# A nanobody against a helical patch of poly(A) polymerase

A phenylalanine sits amid leucine, valine, isoleucine and tyrosine on a largely hydrophobic helical surface of poly(A) polymerase from Bacillota. That surface is the site for this nanobody. Every structure and every statement about binding here comes from computation, not measurement.

Target sequence: MIKLNIFNMDEFLKVVNECIGPVNMLSANGKKININKNETAKLDLERKHAVNGNSLLLCLDIPEAKDYLNIVFFSIGDC

Starting nanobody: QVQLVESGGGLVQPGRSLRLSCAASGYEGPLLLVAWYRQAPGKQRELVASIAINLIIPYADSVKGRFTISRDNGKNTVYLQMNSLKPEDTAVYYCNVYRNNYWGQGTQVTVSS

Numbering runs sequentially along each chain, without an antibody scheme. The target's residues at the site are Met1, Ile2, Leu4 and those from Ala65 to Ile76; all others named belong to the binder. Each candidate is built on the best design so far, the baseline, and compared with it.

## CDR1 and the middle of the helix

The first candidate, Leu33Ile with Tyr98Gly, gives a predicted loss. In the baseline, Leu33 of CDR1 rests on the target's Leu69, Val72 and Phe73, while Tyr98 of CDR3 covers Leu69, Asn70 and Phe73 and hydrogen-bonds to Asn70. The candidate has no reliable placement. Removing the ring and reshaping the leucine could each contribute.

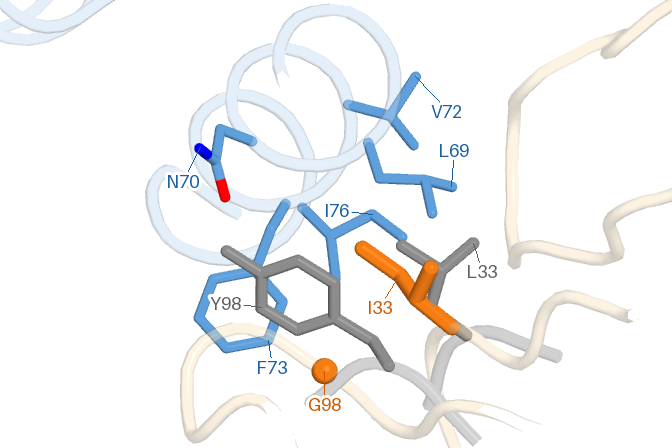
Leu33Ile and Tyr98Gly near the target's Leu69, Asn70, Val72 and Phe73, with old side chains gray, new ones orange and target residues blue. These views use one predicted model apiece and draw its polar contacts as dashes; some don't hold up in repeat predictions, and the text doesn't count them.

Leu32Ala with Leu33Ser is expected to reduce affinity. Leu32 only grazes the target's Phe73 and Ile76, but serine at 33 offers a small polar group to a greasy patch, a plausible reason why the model cannot settle on a complex.

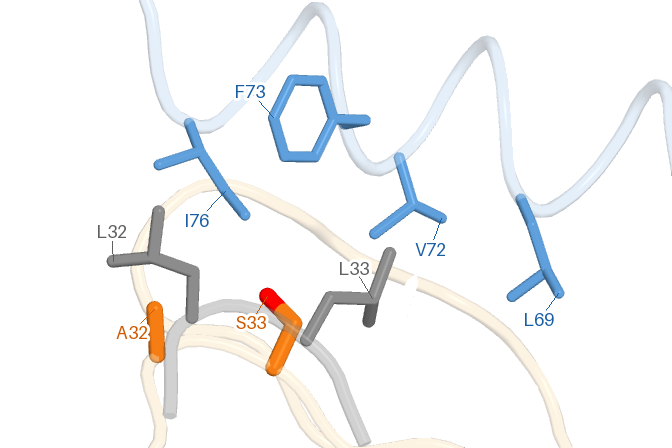
Leu33Ser and Leu32Ala laid onto the baseline's pose, beside the target's Leu69, Val72, Phe73 and Ile76.

A predicted loss also follows Leu33Val with Ile57Gly, and the docking is uncertain. Valine has less reach than leucine, and glycine removes the CDR2 side chain lying against the target's Tyr68 and Val72. The two effects cannot be separated.

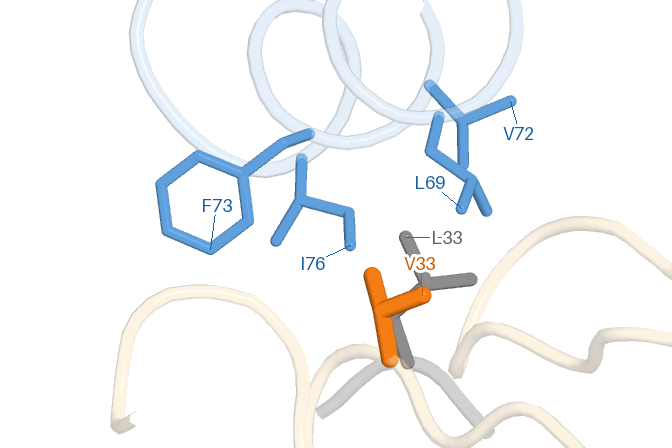
Leu33Val beside the target's Leu69, Val72, Phe73 and Ile76.

## CDR2 along the helix

Ser50Tyr, Ala52Phe and Pro58Leu together are expected to weaken binding. Ser50 lightly brushes the target's Tyr68 and Leu69, Ala52 meets Ile76, and Pro58 contacts Met1, Ile2 and Tyr68, with a backbone hydrogen bond to that tyrosine. No dependable complex emerges, perhaps because the new rings crowd spaces that held small residues.

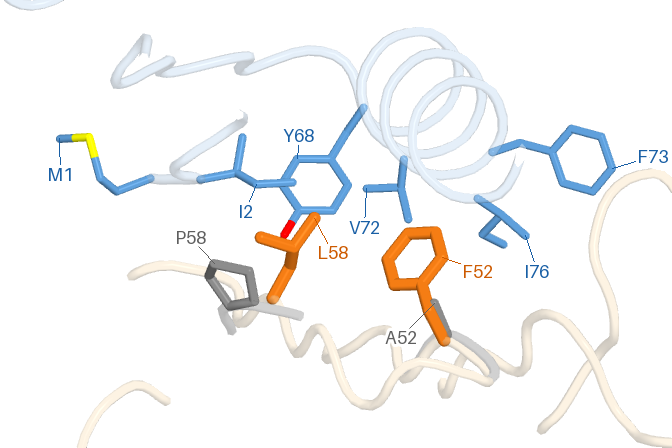
Ala52Phe and Pro58Leu laid onto the baseline's pose, near the target's Met1, Ile2, Tyr68 and Ile76.

Ser50Gly alone brings a predicted loss and leaves the binding mode unresolved. The serine's faint contact with the target hardly explains this; it may instead support the local shape of CDR2.

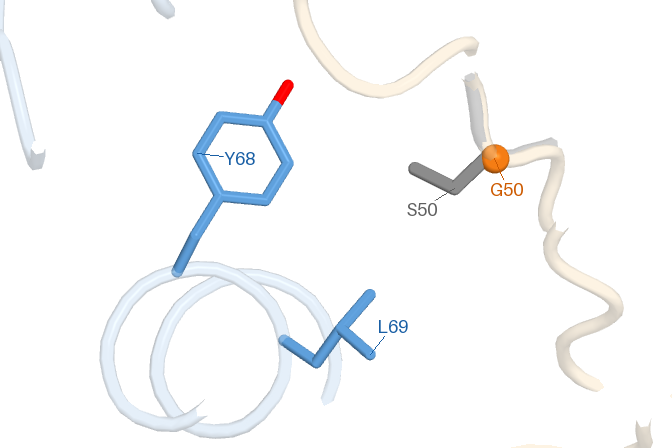
Ser50Gly laid onto the baseline's pose, beside the target's Tyr68 and Leu69.

For Ala52Ile with Tyr98Met, the prediction is reduced affinity. Isoleucine adds bulk where alanine meets the target's Ile76, and methionine gives up both the flat ring and the hydrogen bond to Asn70. Either might account for the uncertain placement.

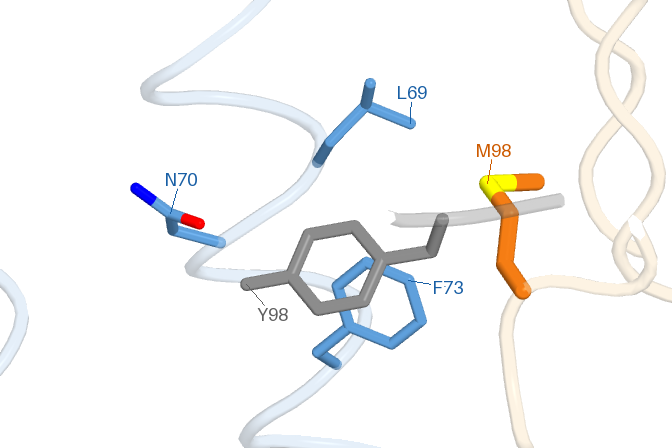
Tyr98Met beside the target's Leu69, Asn70 and Phe73.

Leu55Gly, Ile57Arg and Arg99Lys give a predicted gain, and all three enter the baseline. None of the new residues holds a steady contact, so position 57 leaves the target's Tyr68 and Val72, and the light touches of 55 on Ser75 and 99 on Asn70 disappear. Instead, the binder's Asn54 gains contact with Ile76, and Ile56 with Ile2. This suggests that CDR2 reseats itself, though no single swap can take the credit.

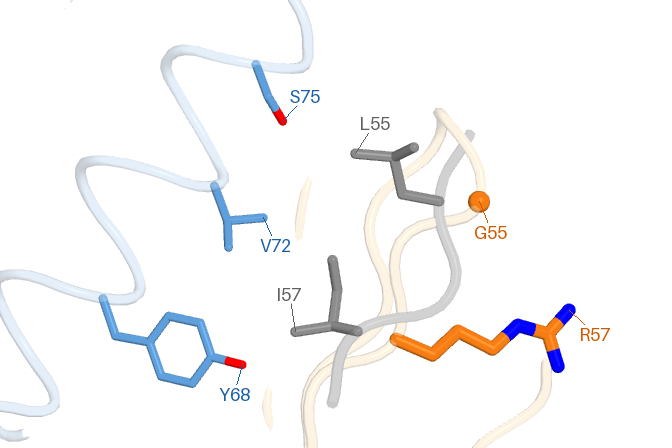
Ile57Arg and Leu55Gly with the target's Tyr68, Val72 and Ser75.

## The flanks of the site and the CDR3 ring

Ile56Val with Tyr98Asn produces a large predicted loss. In the new baseline, Ile56 lies against the target's Ile2 and Val72. Both swaps shrink a hydrophobic contact surface, which may be why no convincing complex remains.

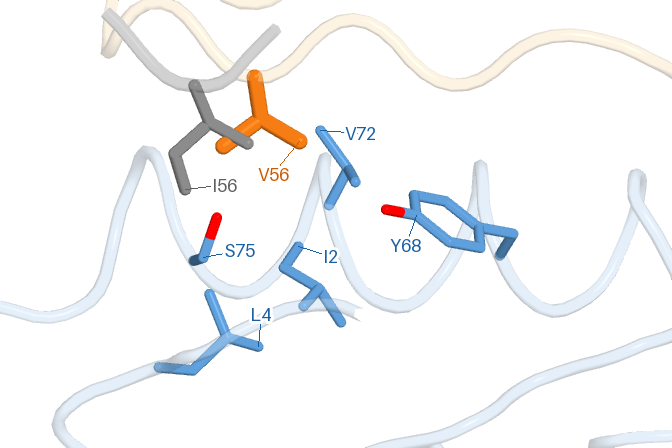
Ile56Val among the target's Ile2, Leu4, Tyr68, Val72 and Ser75.

Leu32Ile with Asn54Gly is expected to reduce affinity sharply. Leu32 now rests on the target's Phe73, while Asn54 touches Ile76 and hydrogen-bonds to Ser75, including its backbone. Glycine cannot supply those side-chain interactions, and isoleucine branches differently from leucine. The model finds no trustworthy arrangement for the pair.

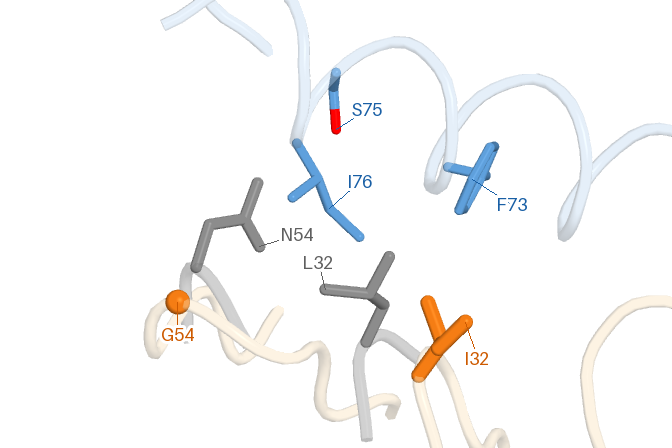
Leu32Ile and Asn54Gly near the target's Phe73, Ser75 and Ile76.

Arg57Ile with Tyr98Phe leaves predicted binding about level, so the baseline stays. Phe98 keeps the contacts with the target's Leu69, Asn70 and Phe73 without the hydrogen bond, hinting that the ring matters more than the hydroxyl. The restored Ile57 makes no lasting contact. Elsewhere, the binder's Lys99 reaches Phe73 and Ile56 loses Ile2.

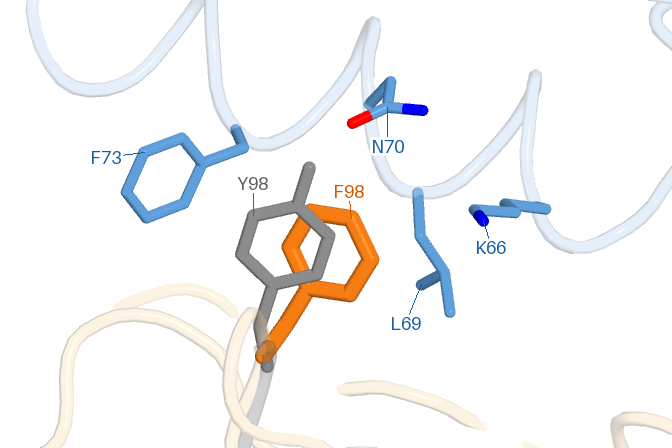
Tyr98Phe beside the target's Lys66, Leu69, Asn70 and Phe73.

Ile56Ser by itself causes a large predicted loss, with no reliable docking. The effect belongs to position 56 alone, and the likely reason is that a short, polar serine cannot cover the target's Ile2 and Val72 as isoleucine does.

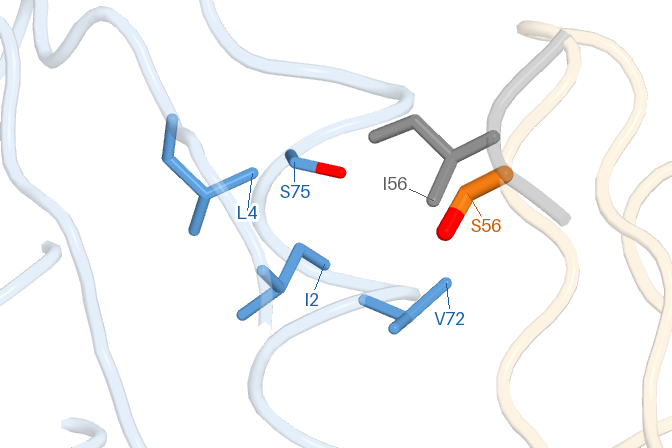
Ile56Ser near the target's Ile2, Leu4, Val72 and Ser75.

## Around the target's Tyr68 and the CDR2 turn

Pro58Lys is expected to enhance affinity and is carried forward. Both residues lie against the target's Tyr68, and lysine's methylene chain is well suited to an aromatic face. The binder's Leu32 gains Ile76 and Lys99 gains Phe73, while Asn54 loses Ile76 and its bond to the Ser75 backbone, and Ile56 loses Ile2. Releasing proline's constraint may let the nanobody settle differently, although this exchange of contacts does not clearly explain the gain.

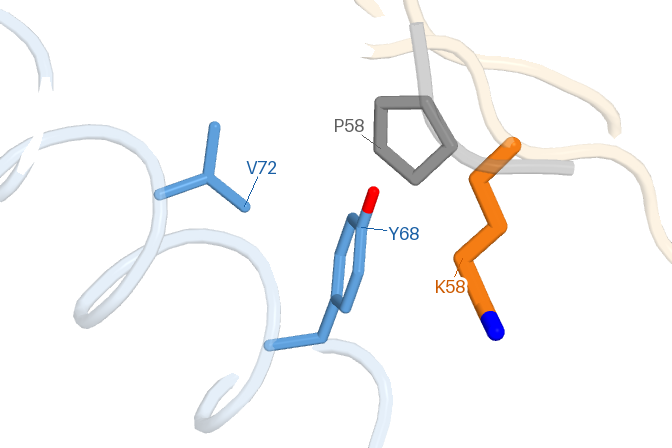
Pro58Lys beside the target's Tyr68 and Val72.

Combining Leu32Lys, Lys58Tyr and Lys99Leu gives a large predicted loss. Tyr58 still meets the target's Tyr68 and Leu99 still meets Phe73, but Lys32 loses Phe73 and only skims Ile76. A charge at that hydrophobic edge is the obvious suspect, though it is not tested alone.

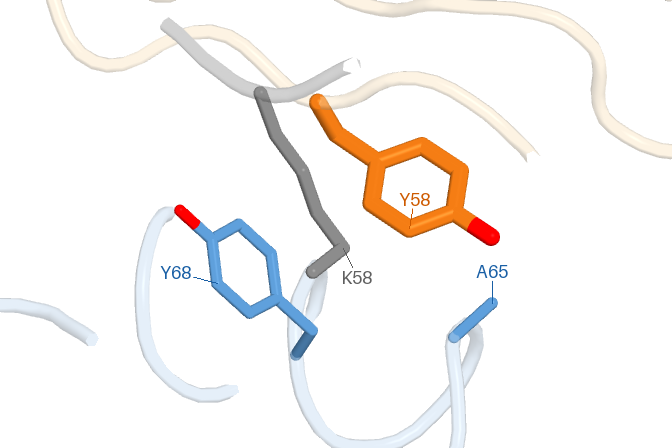
Lys58Tyr beside the target's Ala65 and Tyr68.

Predicted affinity falls steeply with Ser50Phe and Asn54Val. Phe50 engages the target's Tyr68, Leu69 and Val72, but Val54 forfeits the hydrogen bond to Ser75. The binder's Leu33 trades Val72 for Ile76, Ala52 and Ile53 both lose Ile76, Ile56 gains Tyr68, and Lys58 gains Ala65. The ring may be wedging the interface out of register, so new contacts need not mean a better fit.

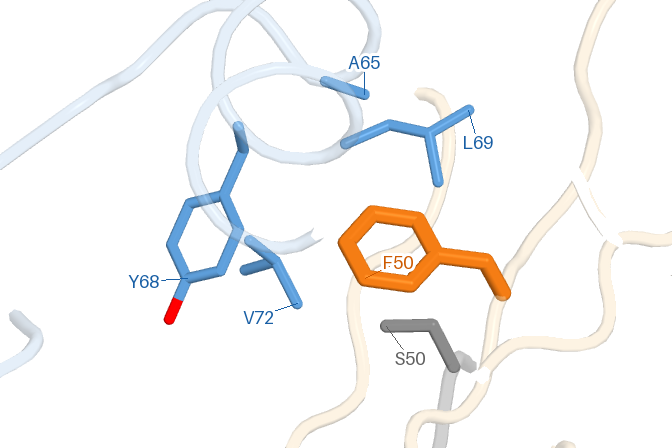
Ser50Phe among the target's Ala65, Tyr68, Leu69 and Val72.

Gly55Leu, a lone reversion, is expected to reduce affinity. Neither residue touches the target steadily, so contacts offer no explanation. Glycine may permit a turn that positions the neighboring Asn54 and Ile56.

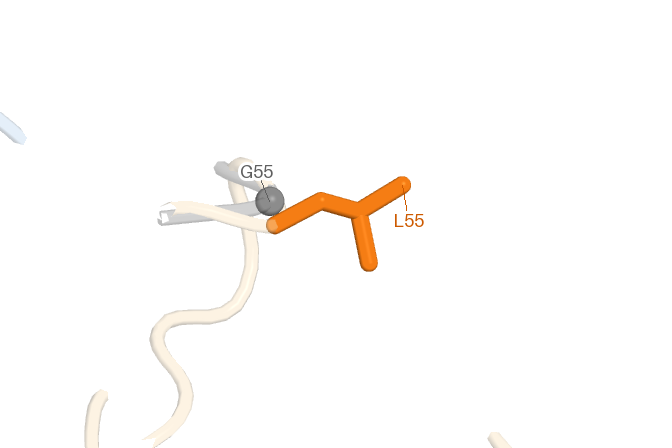
Gly55Leu, with no target residue close enough to be drawn.

## CDR3 opposite the target's Asn70

Tyr98Phe with Asn101Asp yields a predicted gain, and both swaps are kept. Phe98 again covers the target's Leu69, Asn70 and Phe73 without a hydrogen bond, while position 101 has no persistent contact before or after. Aspartate might act through charge or loop shape, but the earlier Phe98 candidate had a different partner swap and baseline, so the credit stays with the pair.

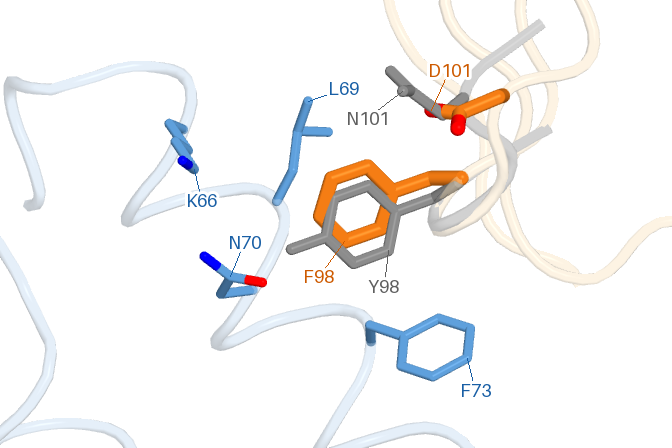
Tyr98Phe and Asn101Asp, with the target's Lys66, Leu69, Asn70 and Phe73.

## The complex as a whole

This candidate is the best overall, carrying Leu55Gly, Ile57Arg, Pro58Lys, Tyr98Phe, Arg99Lys and Asn101Asp. It represents a large predicted gain over the start, with an interface modelled at moderate confidence.

Final nanobody: QVQLVESGGGLVQPGRSLRLSCAASGYEGPLLLVAWYRQAPGKQRELVASIAINGIRKYADSVKGRFTISRDNGKNTVYLQMNSLKPEDTAVYYCNVFKNDYWGQGTQVTVSS

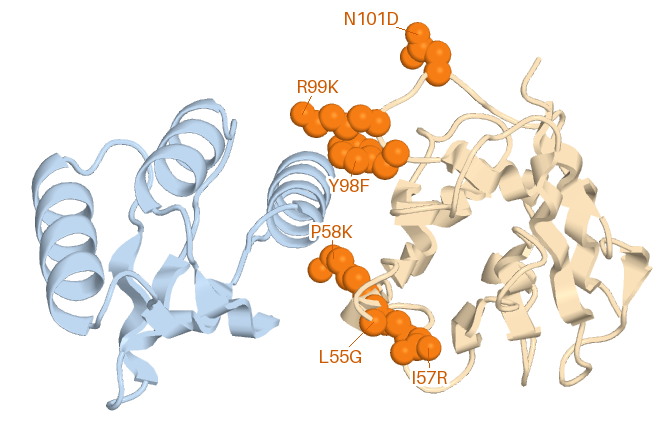
The whole final complex, with the target pale blue, the binder pale orange and side chains that differ from the start as orange spheres.

## What this target wants

The predictions favor hydrophobic cover along the target's helix. Leu33 spans Leu69, Val72 and Phe73, Leu32 meets Phe73 and Ile76, and an aromatic ring at binder position 98 covers Leu69, Asn70 and Phe73, apparently without needing a hydroxyl. Ile56 on Val72 has direct support from a single swap. Ala52 and Ile53 flank Ile76, and framework Leu47 touches Ala65.

At the margins, the models favor Asn54 hydrogen-bonding to the target's Ser75, lysine over proline at 58 against Tyr68, and glycine over leucine at 55. Lys99 lies against Phe73, while Arg57 and Asp101 are retained without steady contacts.

The clearest changes to avoid are serine at 56 and glycine at 50. With less certainty, since these swaps come in combinations, the predictions also disfavor replacing Leu32, Leu33 or Asn54, adding bulk at 50 or 52, and removing the ring at 98.